Biochemist: The target is an HPt domain-containing protein from Holophagaceae, possibly just one domain of it, and the binder is an antibody Fv.

Target: MAEPERPNPPDHPEASLRLMGDFLQEVQTPLQYLGLNLSFLQHGCHRLARVLEAHHGAMGAYPPEVAERLRRVEEELDLPFLQDELPKVLAESMEGLATVTRIVAAMHAVNPGKGE

Starting design: VH: DVQLQESGPSLVKPSQTLSLTCSVTGDSDTKDFWSWIRKFPGNRLEYMGYVNYRSFPQYNPSLKSRISITRDTSKNQYYLDLNSVTTEDTATYYCANLLEKYWGQGTLVTVSA VL: DIVLTQSPATLSVTPGNSVSLSCRASQSIVNNLHWYQQKSHESPRLLIKFASALESGIPSRFSGSGSGTDFTLSINSVETEDFGMYFCQQQLYNTVTFGGGTKLEIK

The two are predicted to dock like this:
């Protein structure tokens, strides 16, 4: 049975603000998860760089044909560029995440949601 | 909803390794970070570290030389190993996940000769 | 490392009165501040997440406020079951720290 026309509940400003606050709360958990993973990537890249530097320091002791093959792979992959840029990109990504986190927190302060 | 439960010995001798298990039950498709936290006599809480959903650990720097947190995904369990314990490691040990913030009931571990 | 400082260490209150508990962070944590209650012989109970979001099933007399470095947990009309320890906890990066706690006790 079709029902008569109803008032539009989303026209209630308080209900719309509560729904927005609820969504903003749920976004904060994924932001926290991303921050944890970016921090891990940052430490991981640092550890990989240390391993590569140790190999470069020992390369003089490698057989010449092994050292040349390794040098060619490093040049093909542009390793010095990656070692210089990856920390910067990760730092910029952490900064971007912090900015998004501040925006979401500010929007949530204006739209607190359930208020339980 | 996820449930966590700690198990392991309640008494450990100094210089030994304290080993605890956290068993995880309940439905969750959510990736999480599986942590250990302890409460000392006097009610001070200390975060010890976690192992994440990809089995990579991160530790409180104050414990880094003595702690290991690992997991067995086939058993849905994760573990705490704390080496070279002293009486100062006497505490109630809790497992908890970091994103959903569920806690186990806690298990008191006394370190004593 | 991020240090959380809770004050006061002990707060005595008569049931029916309202209280506020303070948590200060040594650097900005935006809103990544969570509040727990712990009674004797129980596990910690999450009250507030992300500074101000009331956890499901927690009485509405609890509320949280603040951002950046200064945070407050408020209990409106304290009930006898509210006595116990209160901890703040932060998790902004790959570290987790707790405040030293505030003991809420009967006056």
């Amino acid at each position: 049975m079709a029902e008569p026309e109803r008032p539009n509940p989303p026209d209630h400003p308080e209900a719309s603000l509560r729904l927005m606050g609820d969504f903003l709360q749920e976004v904060q958990t994924p932001l926290q998860y991303l921050g944890l993973n970016l921090s891990f990537l940052q430490h991981g890249c640092h550890r990989l760089a240390r391993v590569l530097e140790a190999h470069h320091g020992a390369m003089g002791a490698y057989p010449p044909e092994v050292a040349e093959r390794l040098r060619r792979v490093e040049e093909e992959l542009d390793l010095p560029f990656l070692q210089d840029e990856l920390p910067k990109v990760l730092a910029e990504s952490m900064e971007g995440l912090a900015t998004v986190t501040r925006i979401v927190a500010a929007m949530h302060a204006v739209n607190p949601g359930k208020g339980e | 909803d996820v449930q966590l439960q700690e198990s392991g010995p309640s008494l450990v001798k100094p210089s030994q390794t304290l080993s605890l298990t956290c068993s995880v039950t309940g439905d969750s498709d959510t990736k999480d970070f599986w942590s250990w936290i302890r409460k000392f006599p006097g009610n001070r809480l200390e975060y010890m570290g976690y192992v994440n959903y990809r089995s990579f650990p991160q530790y409180n720097p104050s414990l880094k030389s003595r702690i290991s947190i690992t997991r067995d995904t086939s058993k849905n369990q994760y573990y705490l190993d704390l080496n070279s314990v002293t009486t100062e490691d006497t505490a109630t040990y809790y497992c908890a996940n970091l994103l959903e913030k569920y806690w186990g009931q806690g298990t008191l571990v006394t370190v004593s000769a | 490392d991020i240090v959380l400082t809770q004050s006061p260490a002990t707060l005595s209150v008569t049931p029916g009165n309202s209280v506020s508990l303070s948590c200060r962070a040594s650097q900005s944590i935006v809103n990544n501040l969570h509040w727990y209650q712990q009674k004797s012989h129980e596990s910690p109970r999450l009250l507030i997440k992300f500074a101000s979001a009331l956890e499901s099933g927690i009485p509405s007399r609890f509320s949280g406020s603040g951002s950046g470095t200064d945070f407050t947990l408020s209990i409106n009309s304290v009930e006898t079951e509210d006595f116990g320890m209160y901890f703040c906890q932060q998790q902004l990066y790959n570290t987790v720290t707790f405040g030293g706690g505030t003991k809420l006790e009967i006056k």

How does it sit?

Structural biologist: Every structure and binding outcome here is computed, not measured. Numbering is sequential along each chain; H: and L: mark the antibody's heavy and light chains, and unprefixed residues are the target's. The Fv lies across a helical face, with its heavy loops around Gln32, Tyr33, Leu36 and Phe40. Its light loops share Gln32 and extend to Gln28, Ser39 and the stretch from Met94 to Ala105.

Biochemist: Take H:L99N + L:N31T. H:Leu99 rests against Gln32 and Tyr33, while L:Asn31 hydrogen-bonds to Gln28 and touches Ala105.

Structural biologist: This variant is a poorer predicted binder than the start. No reliable pose emerges, so I can only suspect that it misses leucine's nonpolar surface or asparagine's amide.

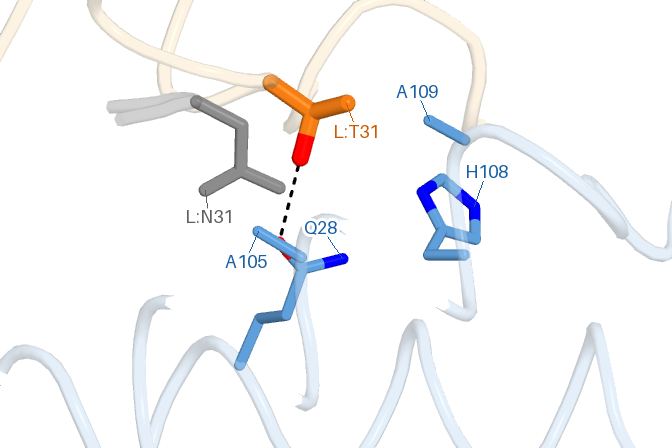
L:N31T near Gln28 and Ala105, with the old side chain gray, the new one orange and target residues blue, as in all close-ups. These views use one predicted model apiece and draw its polar contacts as dashes; the text goes by what most predictions agree on, which may be fewer bonds.

Biochemist: What about L:V30I + L:A53G? L:Val30 lies against Thr101 and Arg102, and L:Ala53 against Gln25.

Structural biologist: The calculation favors it, and it becomes the baseline. Isoleucine keeps valine's partners, perhaps covering them more fully with its extra carbon, while glycine only grazes Gln25 and His108. Either edit could be responsible.

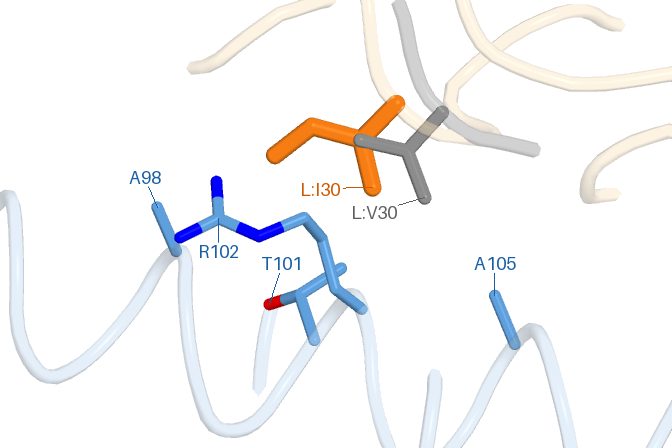
L:V30I beside Ala98, Thr101 and Arg102.

Biochemist: And H:Q58N + L:S52V? H:Gln58 has no lasting contact, and L:Ser52 brushes His108.

Structural biologist: It is expected to be a stronger binder, so both edits carry forward. H:Asn58 stays clear and L:Tyr93 loses Leu97, but valine settles against His108, Ala109 and Pro112. That added nonpolar contact is the likelier cause, though it isn't isolated.

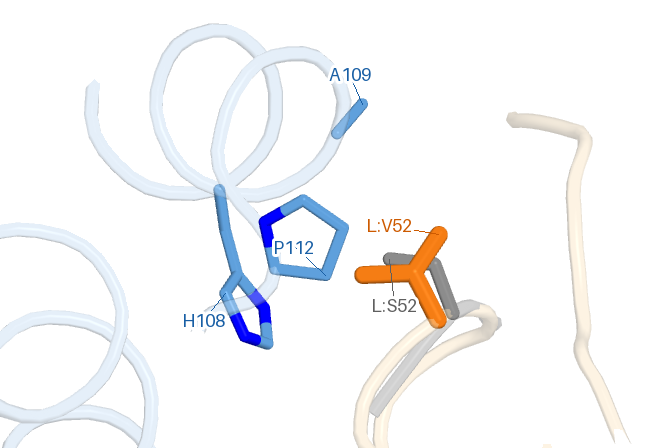
L:S52V with His108, Ala109 and Pro112.

Biochemist: H:K101L + L:N31W replaces the hydrogen-bond partners of Gln32 and Gln28, respectively.

Structural biologist: That is predicted to be severely damaging, and yields no trustworthy pose. Leucine's side chain cannot hydrogen-bond and tryptophan is far bulkier than asparagine, so those glutamines plausibly lose suitable partners.

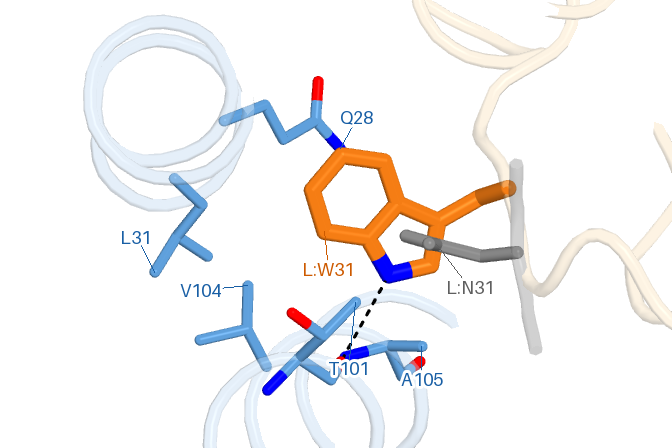
L:N31W near Gln28, Thr101 and Ala105.

Biochemist: Consider H:N52R + H:Y53D + H:F56L + L:F50V. H:Asn52 has no stable contact, H:Tyr53 hydrogen-bonds to Tyr33 and Asn37, H:Phe56 meets Phe40, and L:Phe50 covers Gln28 and Gln32.

Structural biologist: The set is predicted to be tolerated, without displacing the baseline. Aspartate disengages, leucine skims Phe40, and valine retains only Gln28. Arginine's new hydrogen bond to Asn37 may offset those losses.

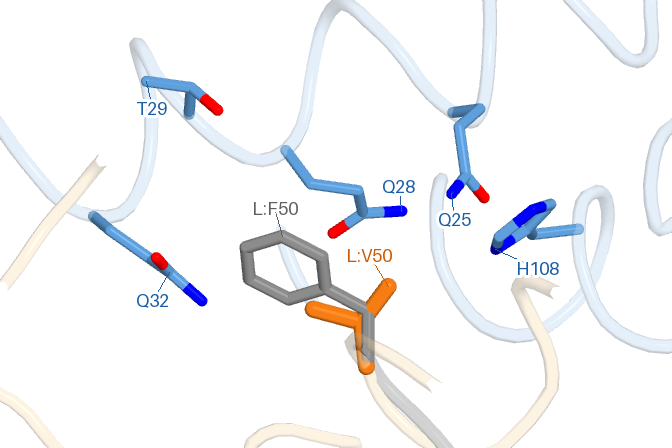
L:F50V near Gln28 and Gln32.

Biochemist: How does H:Y53W + L:V52I + L:S56L + L:Q91K fare? Besides H:Tyr53 at Tyr33 and Asn37 and L:Val52 at the Ala109 patch, it changes L:Ser56, which grazes Gly115 and Glu116, and L:Gln91, which has a backbone hydrogen bond with Gln32.

Structural biologist: It is a much poorer predicted binder. Tryptophan and leucine find no steady partner, and isoleucine loses Ala109. L:Lys91 keeps the backbone bond, but H:Lys101 releases Gln32, a loss that new polar contacts elsewhere apparently cannot repay.

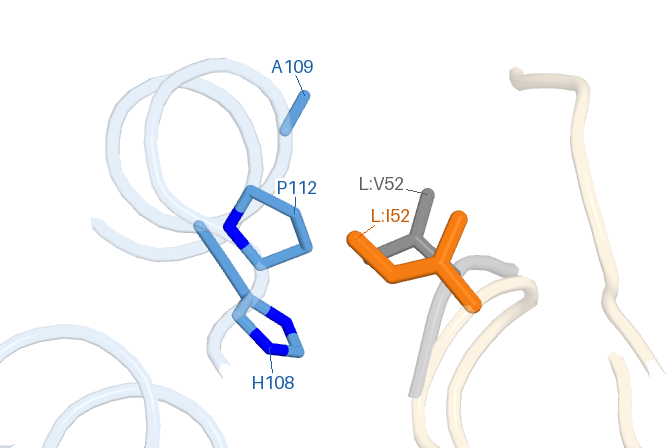
L:V52I beside His108, Ala109 and Pro112.

Biochemist: Then H:L99I + L:I30G + L:G53A + L:N94E? In the baseline, H:Leu99 touches Thr29, Gln32 and Tyr33; L:Ile30 spans Ala98, Thr101 and Arg102; L:Gly53 skims Gln25 and His108; and L:Asn94 meets Ser39.

Structural biologist: The calculation disfavors it. H:Ile99 trades Thr29 for Leu36, alanine regains Gln25, and glutamate hydrogen-bonds to Ser39 and His43. However, H:Tyr53 disengages and L:Gly30 leaves its patch uncovered, which may outweigh the gains.

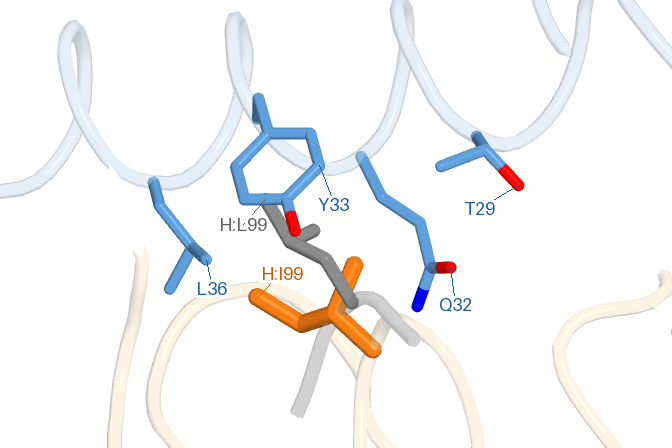
H:L99I among Thr29, Gln32, Tyr33 and Leu36.

Biochemist: H:L99F + L:L54I changes that same heavy-chain leucine, along with L:Leu54, which lightly touches Gln25, Lys114 and Gly115.

Structural biologist: This one is expected to be a weaker binder. Isoleucine rests on Gly115, but phenylalanine loses Tyr33, and the hydrogen bonds from H:Tyr53 and H:Lys101 disappear. The ring may be too large for this spot.

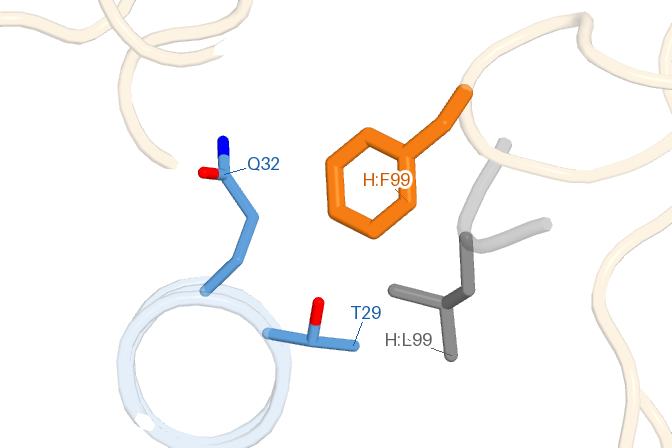
H:L99F near Thr29 and Gln32, with the old binder laid onto the new pose.

Biochemist: What of L:K49D + L:Q91Y? Framework residue L:Lys49 leans on Gln25, and L:Gln91 has its backbone bond with Gln32.

Structural biologist: It is strongly disfavored by the calculation. Aspartate hardly reaches Gln25. Tyrosine lies against Gln32 without the bond, while H:Leu99 and H:Lys101 both lose that glutamine. Crowding there could be to blame, as could the charge reversal.

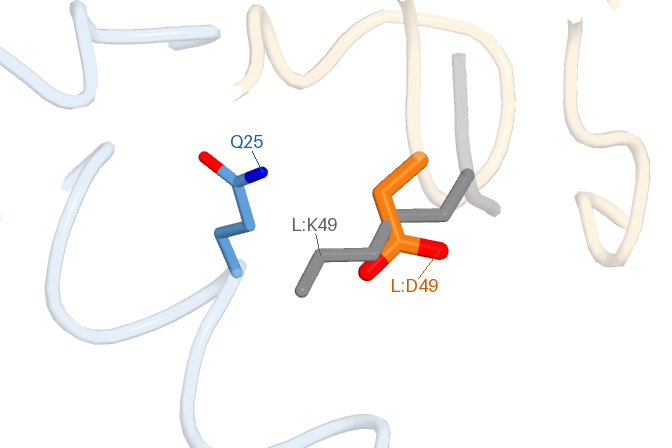
L:K49D beside Gln25.

Biochemist: Suppose the two neighbors of Gln32, H:Leu99 and L:Gln91, change through H:L99I + L:Q91M.

Structural biologist: Predicted binding is about unchanged, and the baseline stays. Both new side chains reach Leu36, and H:Glu100 hydrogen-bonds to Tyr33. That may balance their lost Gln32 contacts and the departure of H:Tyr53.

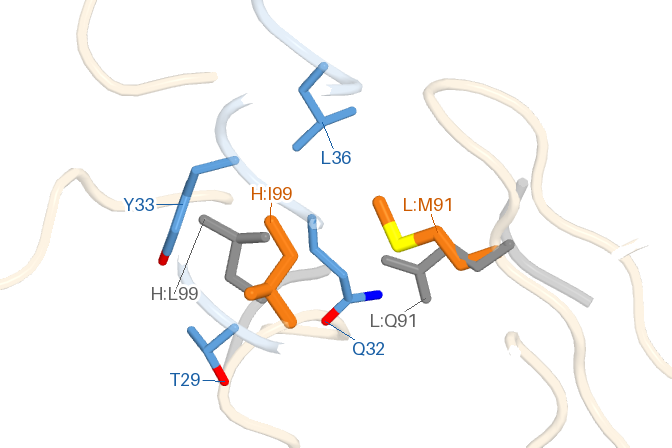
H:L99I + L:Q91M around Gln32, Tyr33 and Leu36.

Biochemist: And H:K31F + L:I30A? H:Lys31 lies against Tyr33, and L:Ile30 covers Ala98, Thr101 and Arg102.

Structural biologist: It is expected to be a far weaker binder. Phenylalanine keeps Tyr33, but alanine, like glycine, seems too short to reach its patch. H:Lys101 also loses Gln32, and L:Asn94 loses Ser39.

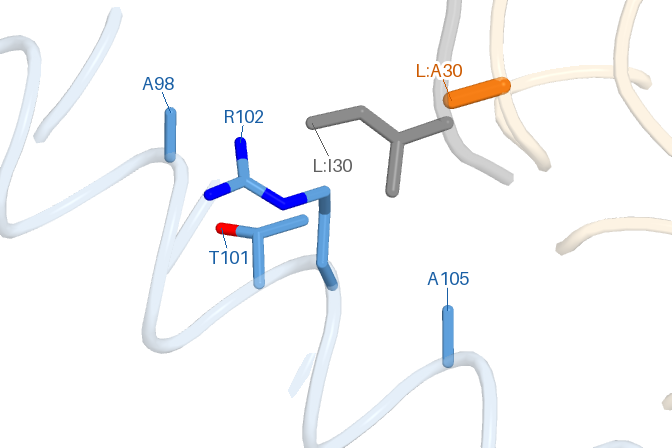
L:I30A facing Ala98, Thr101 and Arg102.

Biochemist: In H:L98F + L:L54I, both leucines are peripheral: H:Leu98 brushes Gln32, and L:Leu54 skims Gln25, Lys114 and Gly115.

Structural biologist: The pair is predicted to be damaging. Phenylalanine reaches Leu36, isoleucine meets Gly115, and H:Asp32 replaces H:Tyr53 at Tyr33. Those contacts don't clearly explain the decline.

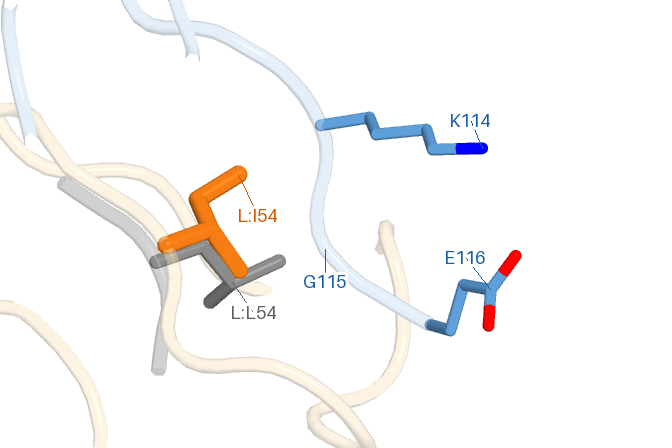
L:L54I near Lys114, Gly115 and Glu116.

Biochemist: What happens with H:F56Y + H:L99V + H:E100K + L:N94D? H:Phe56 touches Phe40; H:Leu99 meets Thr29, Gln32 and Tyr33; H:Glu100 has no steady partner; and L:Asn94 lies against Ser39.

Structural biologist: It is a better predicted binder and becomes the baseline. Tyrosine keeps Phe40 and hydrogen-bonds to Arg47, while aspartate keeps Ser39 and hydrogen-bonds to His43. Valine holds Gln32 and Tyr33, lysine grazes Tyr33, and H:Asp32 takes over there from H:Tyr53. Adding polar bonds while preserving packing may help, but no single edit can be credited.

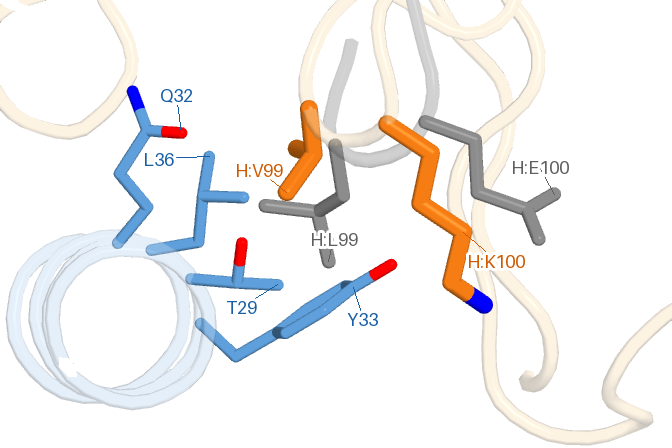
H:L99V + H:E100K near Thr29, Gln32, Tyr33 and Leu36.

Biochemist: H:F33Y + H:Y56F adds a hydroxyl to the ring against Tyr33 and Leu36, and removes the one bonded to Arg47.

Structural biologist: The calculation finds little difference, so neither edit is kept. H:Tyr33 gains a hydrogen bond to Asn37, and H:Phe56 still touches Phe40 and Arg47. One bond may simply substitute for the other.

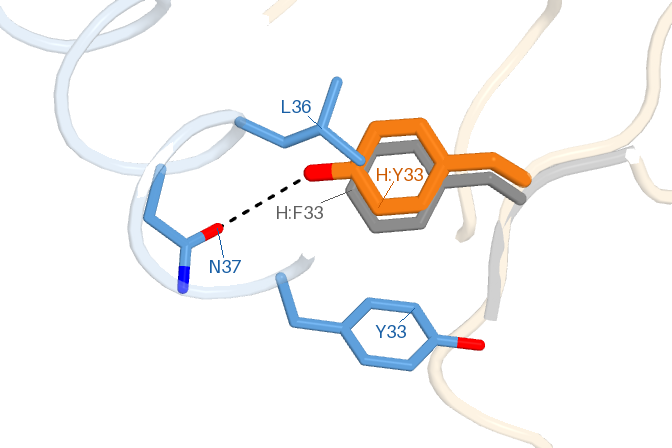
H:F33Y with Tyr33, Leu36 and Asn37.

Biochemist: Take H:F33S + H:K101M + L:G53Q + L:S56K. H:Phe33 covers Tyr33 and Leu36, and H:Lys101 bonds to Gln32. L:Gly53 skims Gln25, His108 and Pro112, and L:Ser56 skims Gly115 and Glu116.

Structural biologist: That is predicted to be highly damaging. Glutamine hydrogen-bonds to Gln25 and His108, and lysine reaches Glu116, but serine scarcely meets Leu36 and methionine disengages. L:Asn31 also loses its Gln28 bond, and L:Val52 loses Ala109 and Pro112. Gains at the rim apparently cannot replace these contacts.

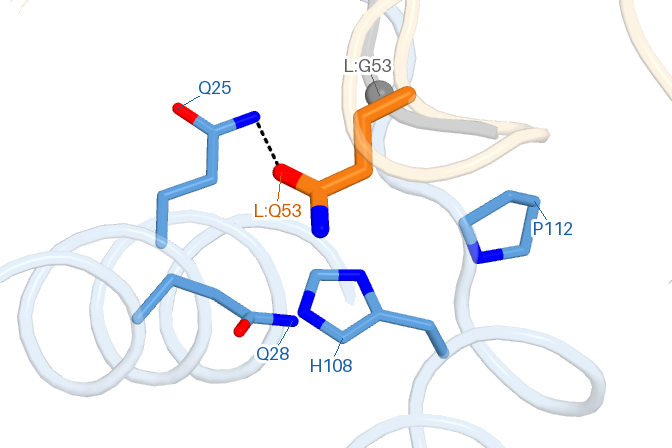
L:G53Q near Gln25, His108 and Pro112.

Biochemist: What about L:I30N + L:D94S? The isoleucine spans Ala98, Thr101 and Arg102; the aspartate touches Ser39 and bonds to His43.

Structural biologist: It is a poorer predicted binder. Asparagine keeps only Arg102, and serine merely brushes Leu36 and Ser39. Probably the former is too polar for its patch, the latter too short for His43, or both.

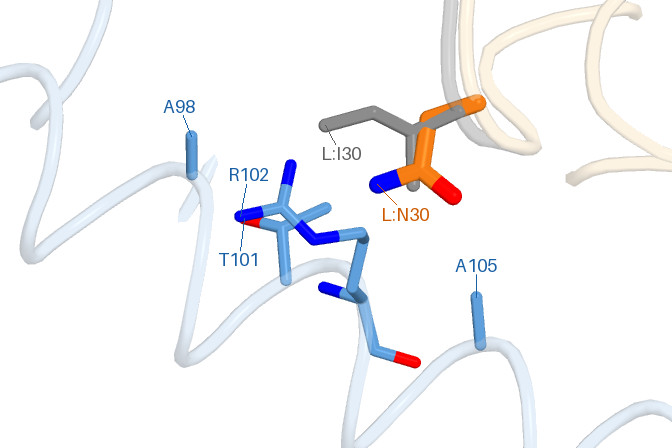
L:I30N beside Ala98, Thr101 and Arg102.

Biochemist: And H:Y50K + H:V99I + L:F50L + L:G53A? H:Tyr50 rests on Leu36, H:Val99 on Gln32 and Tyr33, and L:Phe50 on Gln28 and Gln32, while L:Gly53 grazes Gln25, His108 and Pro112.

Structural biologist: The calculation strongly disfavors it. Isoleucine adds Leu36 and alanine changes little, but lysine nearly loses Leu36, and both L:Leu50 and H:Lys101 let go of Gln32. Since valine at L:50 appears in a tolerated variant, I suspect the new charge beside Leu36 or the lost hydrogen bond.

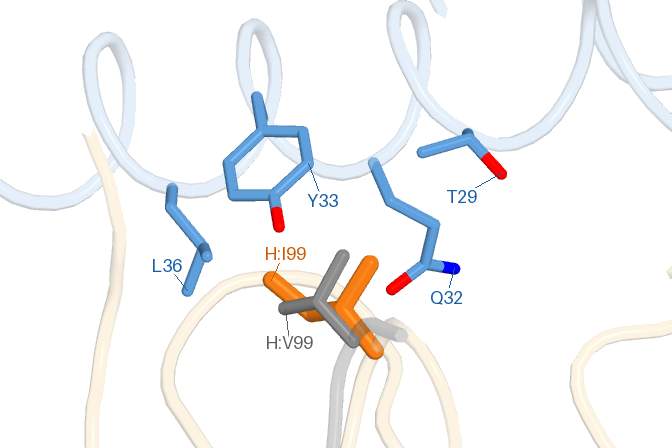
H:V99I among Thr29, Gln32, Tyr33 and Leu36.

Biochemist: H:Y56L + L:E55H changes the tyrosine at Phe40 and Arg47, and a glutamate that brushes Gly115.

Structural biologist: It is predicted to be roughly neutral and isn't adopted. Leucine keeps Phe40 without the Arg47 bond, and histidine remains marginal, suggesting that the bond is dispensable.

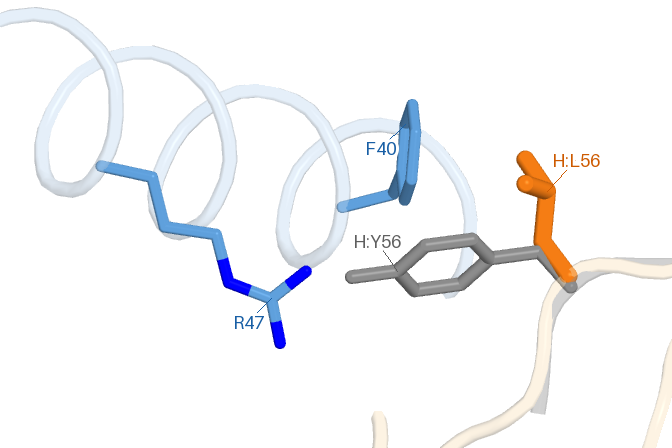
H:Y56L near Phe40 and Arg47.

Biochemist: Which design comes out best overall?

Structural biologist: The one combining H:F56Y + H:Q58N + H:L99V + H:E100K + L:V30I + L:S52V + L:A53G + L:N94D. It is a far better predicted binder than the start, with moderate confidence in its modelled interface.

Final design: VH: DVQLQESGPSLVKPSQTLSLTCSVTGDSDTKDFWSWIRKFPGNRLEYMGYVNYRSYPNYNPSLKSRISITRDTSKNQYYLDLNSVTTEDTATYYCANLVKKYWGQGTLVTVSA VL: DIVLTQSPATLSVTPGNSVSLSCRASQSIINNLHWYQQKSHESPRLLIKFAVGLESGIPSRFSGSGSGTDFTLSINSVETEDFGMYFCQQQLYDTVTFGGGTKLEIK

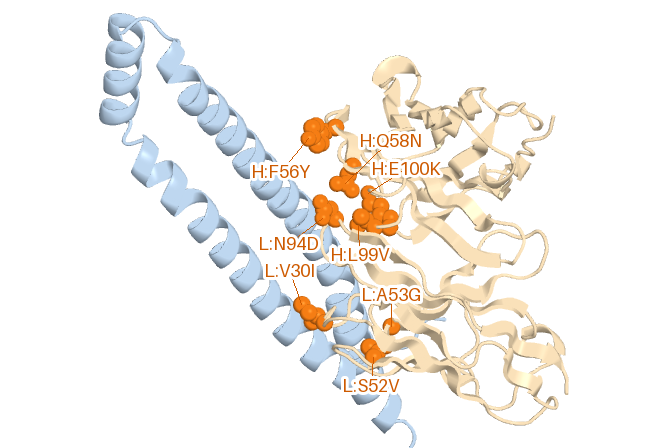
The final complex, with the target pale blue, the binder pale orange and side chains that differ from the start as orange spheres.

Biochemist: So what does this target want?

Structural biologist: Most edits come in groups, so individual preferences are inferences. The predictions favor polar partners for the target's glutamines: H:Lys101 for Gln32 and L:Asn31 for Gln28. Every modelled pose that loses the H:Lys101 bond fares worse. Around them, they favor rings at H:Phe33 and H:Tyr50 over Leu36, L:Phe50 across the glutamines, and a compact nonpolar residue such as H:Val99 beside Tyr33, which H:Asp32 hydrogen-bonds.

On the other helical stretch, they favor branched nonpolar side chains: L:Ile30 against Ala98, Thr101 and Arg102, and L:Val52 against His108, Ala109 and Pro112, with L:Tyr93 retained at Met94 and Leu97. L:Asp94 suits Ser39 and His43, while H:56 accepts an aromatic residue or leucine against Phe40.

They argue against small or polar residues at L:30, nonpolar replacements for H:Lys101, rings at H:99 or L:91, and trading central contacts for new ones at the rim.